The target is a PPC domain-containing protein from a Candidatus Diapherotrites archaeon.

Target sequence: MEKQLVISFSDGEDVLAGIKEAVKQHDVDLARFRSADGCLKDFELISDDYKDLKGVPEEHFVDKVSGRVLKQKDENYSVDLHLTLLKKVASKTNPVSGELRKGLASGELTFILTLSSLKSMIH

Starting binder: MDIKKLVRFKQAIEKRLRKDYPDYGYNVNVTIDLDGQPEFNVFVYDEDGERIASVDVEYEPNEELLDLYRRIAREVKRELRARRR

Predicted structure:
């Protein structure tokens, strides 16, 4: 019933755009983030204290991921991607967390999502 | 099966399809069912960006990339012929 979708990125690819496109190709109503492995760079985050983190160039590990991709009535897809990130260069960095507004993959970055659909498979 | 291997296989297949059959656009994704069975999902697009075919090909354990690619290419060609009538 529920499949896992593997979404992978090469260095410099737009994370939100790629996630949206991959889920759209499978024509599902809902996808939920389960895990991620890799790093982000050049990102903008609305942190959990509602302060914008704009133009963060430094590479950060993705520590935790949550959220979902939802198909809307107009066939657009909304991506609500919440991340906890750790600055790669420092061993004692406090994590930053929040909603991703934009960001690029830094090296290989992989997300796993659970797809939910009740439709018959016709392909 | 290693997720990184599956990712490398999908990338290689996408690249090979574009090289061998350049008239169309291709996107290849990987899905894994509840039993852990990997599947390659191939989406084919025309010059206008419209999807004209899709096929799903199950990954066979220990299958080499070239054998998998040949099976995928065969299925894509069969699907395209069926739609052209």
């Amino acid at each position: 019933m529920e499949k896992q979708l593997v979404i992978s990125f090469s260095d410099g690819e737009d994370v939100l755009a790629g996630i949206k496109e991959a889920v759209k190709q499978h024509d599902v109503d809902l996808a939920r983030f389960r895990s991620a492995d890799g790093c982000l760079k050049d990102f903008e985050l609305i942190s959990d204290d509602y302060k914008d983190l704009k133009g963060v160039p430094e590479e950060h590990f993705v520590d935790k991921v949550s959220g979902r991709v939802l198909k809307q009535k107009d066939e657009n897809y909304s991506v609500d991607l919440h991340l906890t990130l750790l600055k790669k260069v420092a061993s004692k960095t406090n994590p930053v967390s929040g909603e991703l507004r934009k960001g690029l993959a830094s090296g290989e970055l992989t997300f796993i999502l659970t797809l939910s659909s009740l439709k018959s498979m016709i392909h | 099966m290693d997720i990184k291997k599956l990712v490398r296989f999908k990338q290689a297949i996408e690249k090979r399809l574009r090289k061998d059959y350049p008239d169309y656009g291709y996107n290849v994704n990987v899905t894994i069912d509840l039993d852990g069975q990997p599947e390659f999902n191939v989406f084919v697009y025309d010059e206008d960006g419209e999807r004209i075919a899709s096929v799903d090909v199950e990954y066979e354990p220990n299958e080499e990339l070239l054998d998998l690619y040949r099976r995928i290419a065969r299925e894509v060609k069969r699907e395209l012929r069926a739609r052209r009538r």

All structures and changes in binding described here are computed predictions, and none has been confirmed by measurement.

## Variant 1: positions 29 and 32

This variant changes N to Q at position 29 and I to N at position 32, and is predicted to be a far worse binder. Both sit on the binder's first strand. N29 hydrogen-bonds to target Q25 and H26 and touches L5, while the longer Q29 trades these for contact with A22. N32 keeps the backbone hydrogen bond to target Q4 but loses the nonpolar contact with V6. Either loss could matter, and the starting design remains the current lead.

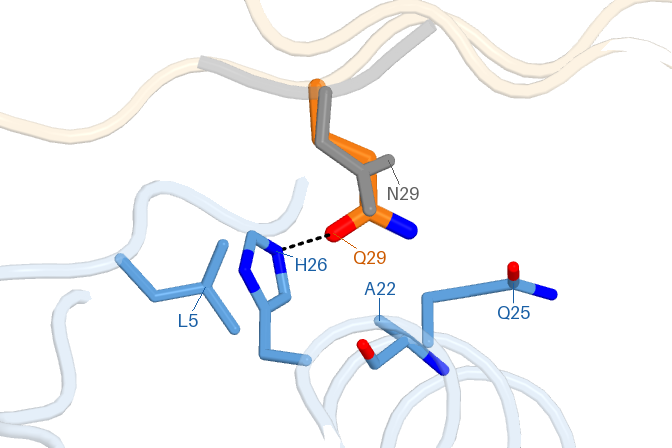
N to Q at position 29 near target L5, A22, Q25 and H26, with the old side chain gray, the new one orange and target residues blue. The close-ups each come from a single predicted structure, whose polar contacts are dashed; some don't hold up in repeat predictions, and the text doesn't count them.

## Variant 2: positions 7 and 10

With V to Q at position 7 and K to H at position 10, predicted binding falls steeply. In the binder's first helix, V7 rests against target S8 and K10 grazes it. The variant cannot be placed reliably on the target, so there are no new contacts to explain the drop.

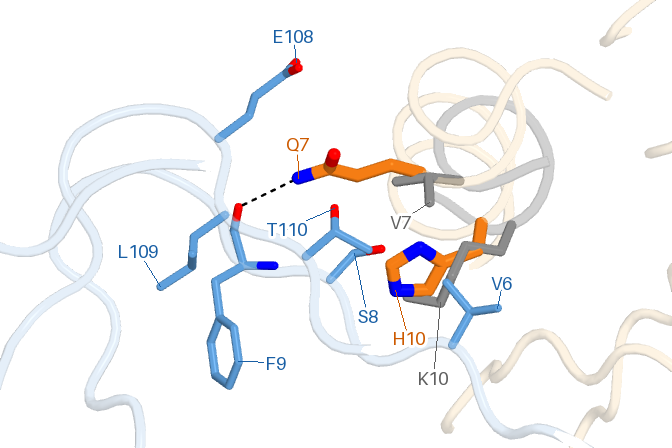
V to Q at position 7 and K to H at position 10, near target V6, S8 and T110.

## Variant 3: position 43

If F to I at position 43 is introduced, binding is expected to weaken greatly. On the binder's second strand, F43 lies against Q25 and H26 of a target helix. I43 reaches only Q25, and binder N29 also loses its hydrogen bond to H26. A branched side chain probably cannot cover this patch as a flat ring does.

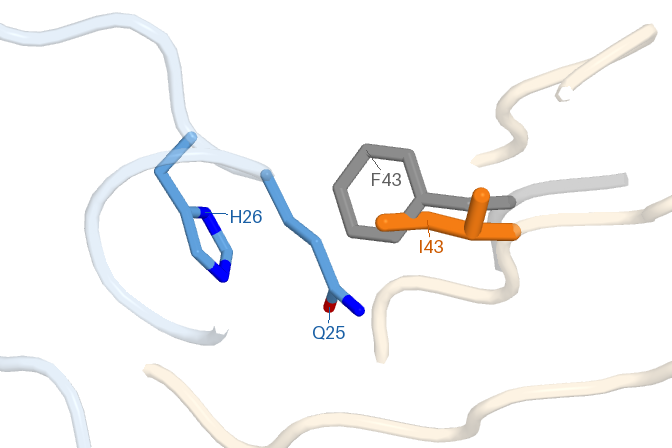
F to I at position 43, beside target Q25 and H26.

## Variant 4: position 7

Applied to the current lead, V to A at position 7 disfavors predicted binding. Alanine hardly reaches target S8, suggesting that valine's bulk is useful. Binder K4 and R8 gain salt bridges to target D37 and E108, but these do not rescue the variant, which also loses the bridge from binder E39 to target K3.

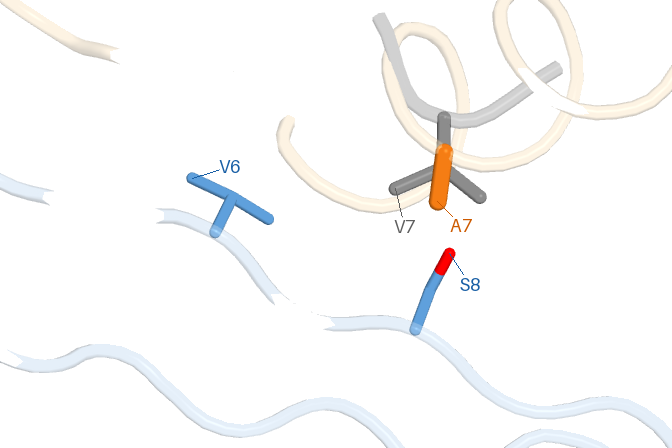
V to A at position 7, near target V6 and S8.

## Variant 5: position 3

With I to K at position 3, the binder's modelled hold loosens sharply. I3, in the first helix, sits against target V6, whereas K3 contacts target I112 instead. Bringing a charge to this nonpolar surface while giving up V6 is a plausible cause.

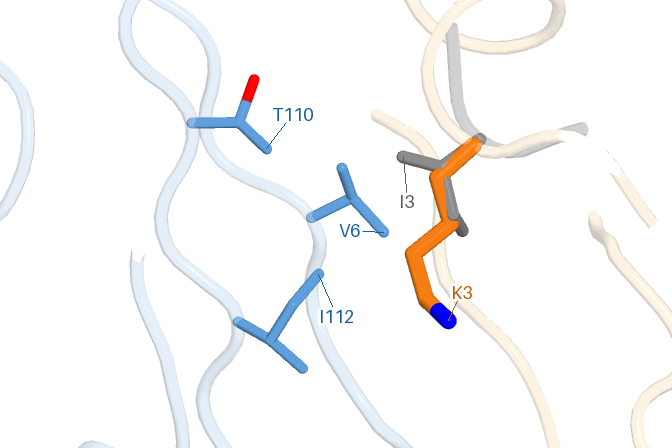
I to K at position 3, near target V6, T110 and I112.

## Variant 6: position 43

With S replacing F at position 43, the binder is predicted to be far inferior. No dependable bound structure emerges. Serine is small and polar, and presumably offers little of the surface that the ring presents to target Q25 and H26.

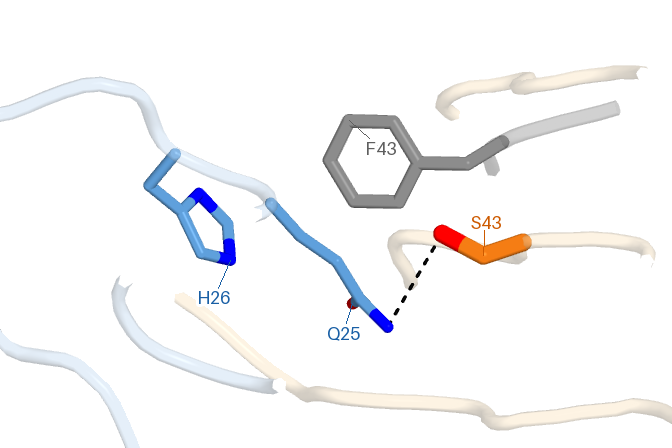
F to S at position 43, beside target Q25 and H26.

## Variant 7: position 43

F to Y at position 43 probably makes a worse binder, though the predicted loss is milder than with isoleucine or serine. Y43 keeps the contact with target Q25 but loses H26. An aromatic ring alone seems insufficient, perhaps because the added hydroxyl shifts how it sits.

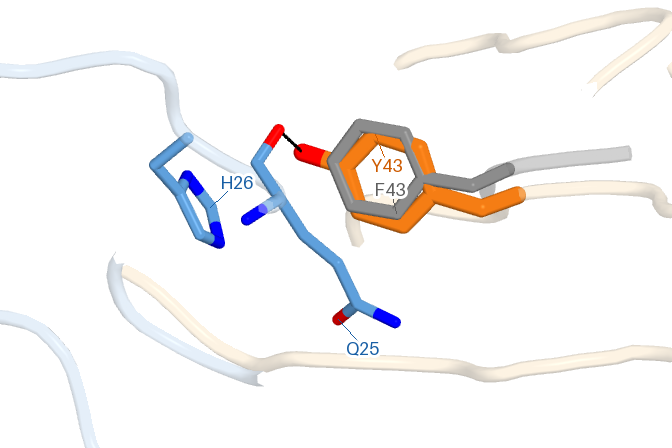
F to Y at position 43, beside target Q25 and H26.

## Variant 8: positions 11 and 54

For Q to N at position 11 with S to R at position 54, predicted binding moves upward. In the first helix, Q11 brushes target S8 and S10, and the shorter N11 brushes only S8. On the third strand, S54 makes no lasting contact, while R54 just reaches target Q25 and H26. Binder K10 gains a hydrogen bond to S8 as N29 loses one to Q25. These modest shifts do not show which mutation helps. Both enter the current lead.

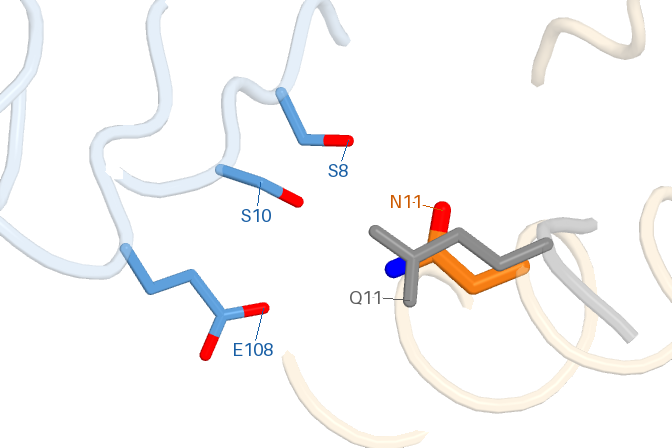
Q to N at position 11, near target S8, S10 and E108.

## Variant 9: position 30

If V to L at position 30 is introduced, binding is expected to weaken. Both residues pair their backbone with target V6 and touch its side chain, but with leucine, binder I3 loses V6. The larger residue may crowd its neighbor out, so the current lead keeps valine.

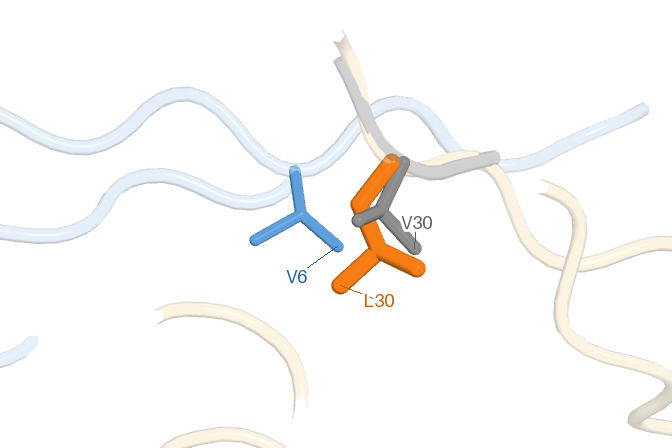
V to L at position 30, beside target V6.

## Variant 10: positions 31 and 43

Together, T to Y at position 31 and F to A at position 43 strongly disfavor predicted binding. In the current lead, T31 contacts target Q4 and L5, and F43 covers Q25 and H26. The variant's placement is too uncertain to read. Removing the ring fits the earlier losses at 43, but tyrosine may contribute too.

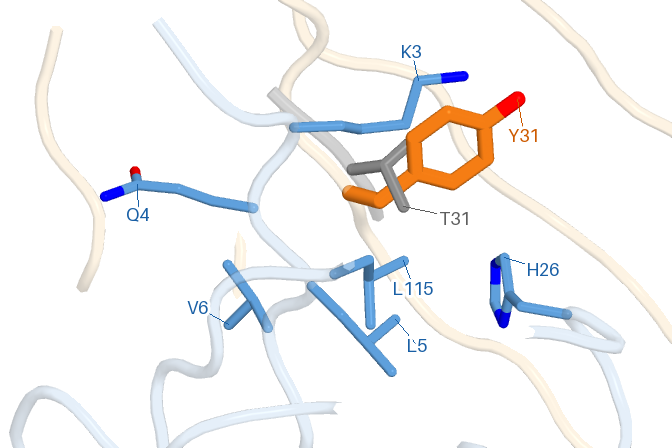
T to Y at position 31, near target K3, Q4, L5 and H26.

## Variant 11: position 29

With N to Y at position 29, the modelled hold tightens. N29 touches target L5 and H26 and hydrogen-bonds to H26, whereas Y29 lies against A22 and H26. Binder N41 now supplies a hydrogen bond to H26, and Y45 settles against Q25, although K10 loses its bond to S8. The broad ring likely covers the target helix better while a neighbor meets its polar needs. Y29 joins the current lead.

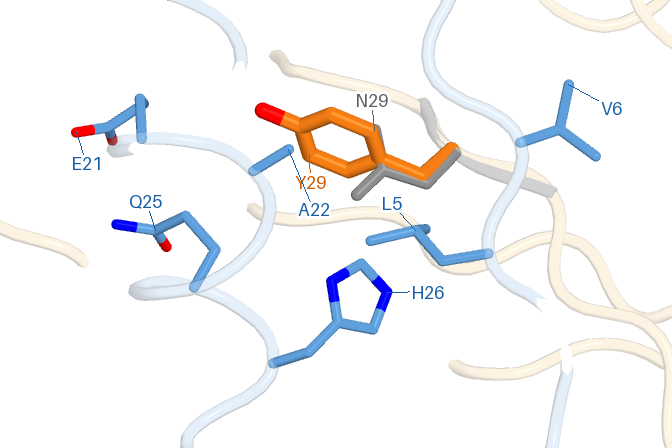
N to Y at position 29, near target L5, A22, Q25 and H26.

## Variant 12: positions 32 and 39

With I to L at position 32 and E to D at position 39 installed, the binder is predicted to be roughly equivalent. L32 keeps the backbone bond to target Q4, and D39, on the second strand, keeps the salt bridge to target K3. Both mutations preserve the side chain's character, and neither is carried forward.

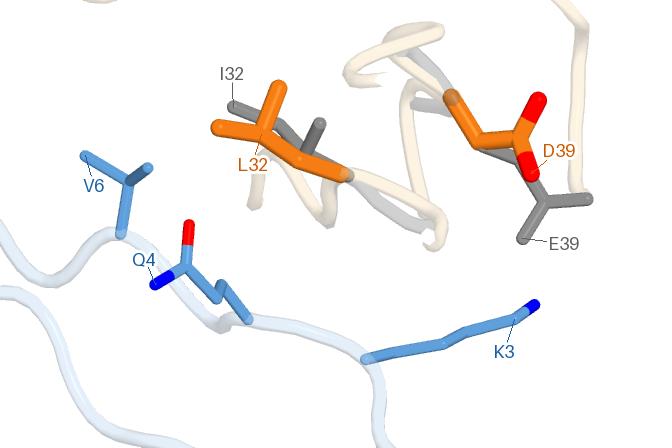
I to L at position 32 and E to D at position 39, near target K3, Q4 and V6.

## Variant 13: positions 32 and 54

I to V at position 32 with R to D at position 54 gives a predicted worse binder. V32 still bonds to the backbone of target Q4, but D54 lacks arginine's light contact with Q25 and H26. Binder Y29 gains a hydrogen bond to Q25, while N41 loses its bond to H26. The short, acidic D54 may unsettle this patch, though the two mutations cannot be separated.

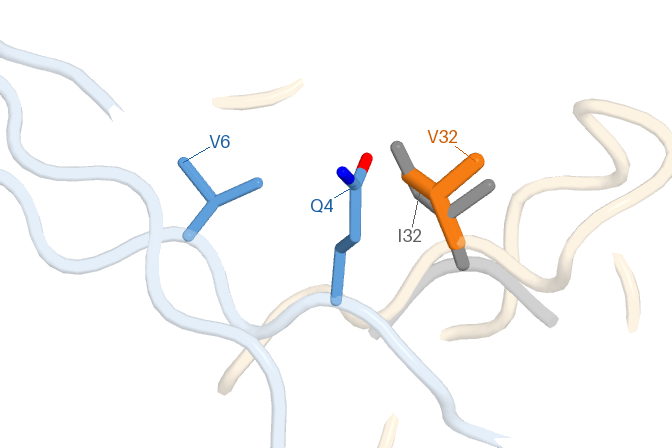
I to V at position 32, near target Q4 and V6.

## Variant 14: positions 30 and 41

For V to W at position 30 with N to T at position 41, the computed direction is steeply downward. W30 retains its contacts with target V6, but binder I3 loses that residue, as it does with leucine at 30. T41 no longer hydrogen-bonds to target H26. Crowding at one site and a missing polar partner at the other could both contribute.

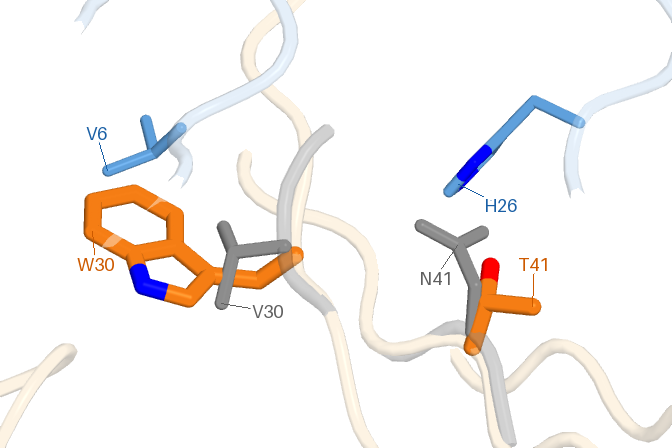
V to W at position 30 and N to T at position 41, near target V6 and H26.

## Variant 15: positions 29 and 31

If Y to M at position 29 and T to Y at position 31 are introduced, binding is expected to weaken greatly. M29 adds target L5 and Q25 to tyrosine's contacts, and Y31 leaves L5 for K3, H26 and L115. However, binder F43 loses H26, and the E39 salt bridge to target K3 breaks. Touching more residues need not help, and here the bulky Y31 may displace better contacts.

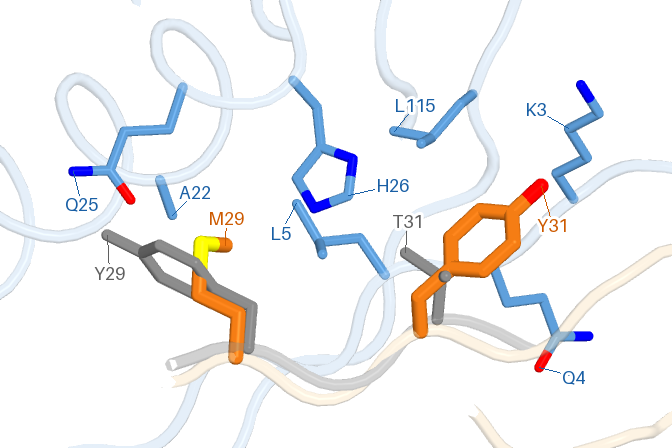
Y to M at position 29 and T to Y at position 31, near target K3, L5, A22 and H26.

## Variant 16: positions 43 and 51

Applied to the current lead, F to E at position 43 and R to Q at position 51 heavily disfavor predicted binding. The mutations remove both the ring against target Q25 and H26 and a loop arginine that hydrogen-bonds to Q25, including its backbone. With no trustworthy bound arrangement, their separate effects remain unknown.

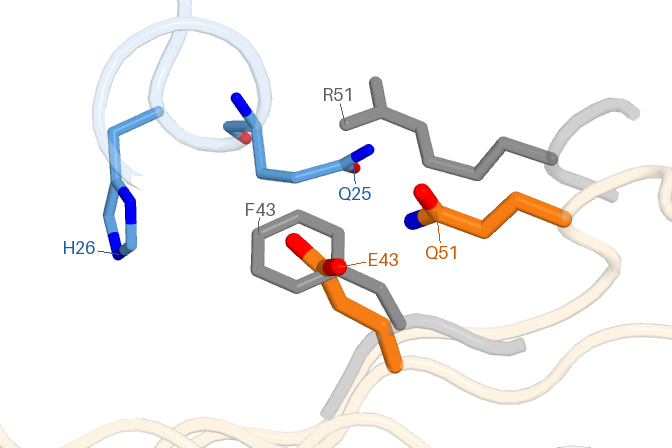
F to E at position 43 and R to Q at position 51, beside target Q25 and H26.

## Variant 17: positions 31 and 34

With T to V at position 31 and L to E at position 34, the predicted hold tightens. Valine, similar in shape to threonine but nonpolar, keeps target L5 and adds K3. In a binder loop, L34 touches target E2, while E34 spans M1, E2 and K3. Binder K10 regains its bond to S8, although the E39 salt bridge is lost. Valine may suit L5 and glutamate the exposed end of the chain, but neither is tested alone. Both are kept.

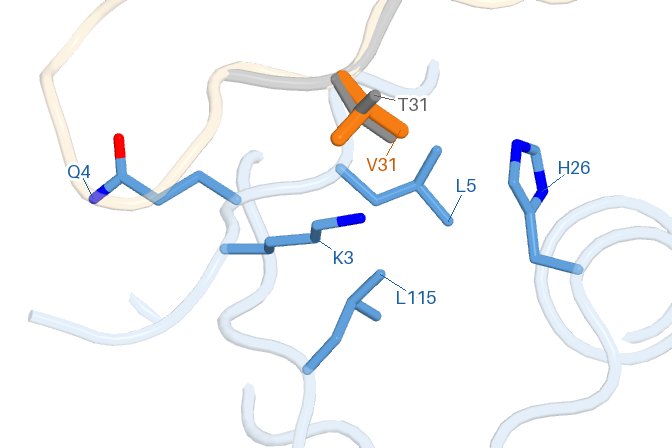
T to V at position 31, near target K3, Q4 and L5.

## What the predictions favor

Variant 17 is the best design overall and is predicted to bind far better than the start. It carries N11, Y29, V31, E34 and R54.

Final binder: MDIKKLVRFKNAIEKRLRKDYPDYGYNVYVVIDEDGQPEFNVFVYDEDGERIARVDVEYEPNEELLDLYRRIAREVKRELRARRR

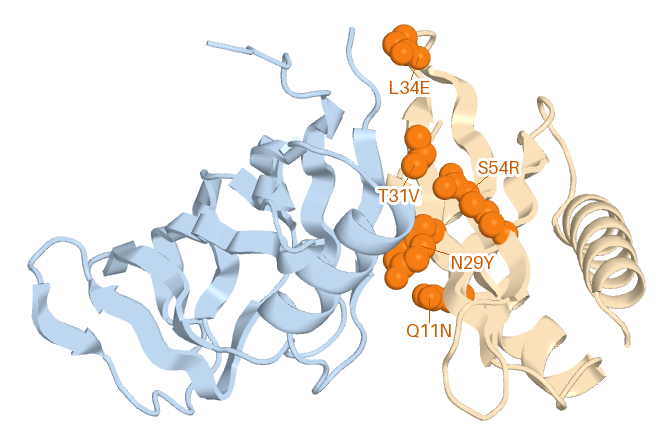
The final complex, with the target pale blue, the binder pale orange and side chains that differ from the start as orange spheres.

Along the target's first strand, the predictions favor backbone pairing from binder positions 30 and 32 to V6 and Q4, supported by modest nonpolar side chains: isoleucine at 3, valine at 7, 30 and 31, and isoleucine or leucine at 32. Binder K10 offers a hydrogen bond to target S8, and E34 meets the start of the target chain.

At the target helix bearing A22, Q25 and H26, they favor tyrosine at binder position 29 and especially phenylalanine at 43, with N41, Y45 and R51 supplying hydrogen bonds. Arginine at 54 and asparagine at 11 are supported only as a pair.

The predictions argue against replacing F43, putting lysine at 3, shrinking V7 or enlarging V30. Tyrosine at 31 also looks risky, although it appears only alongside other mutations.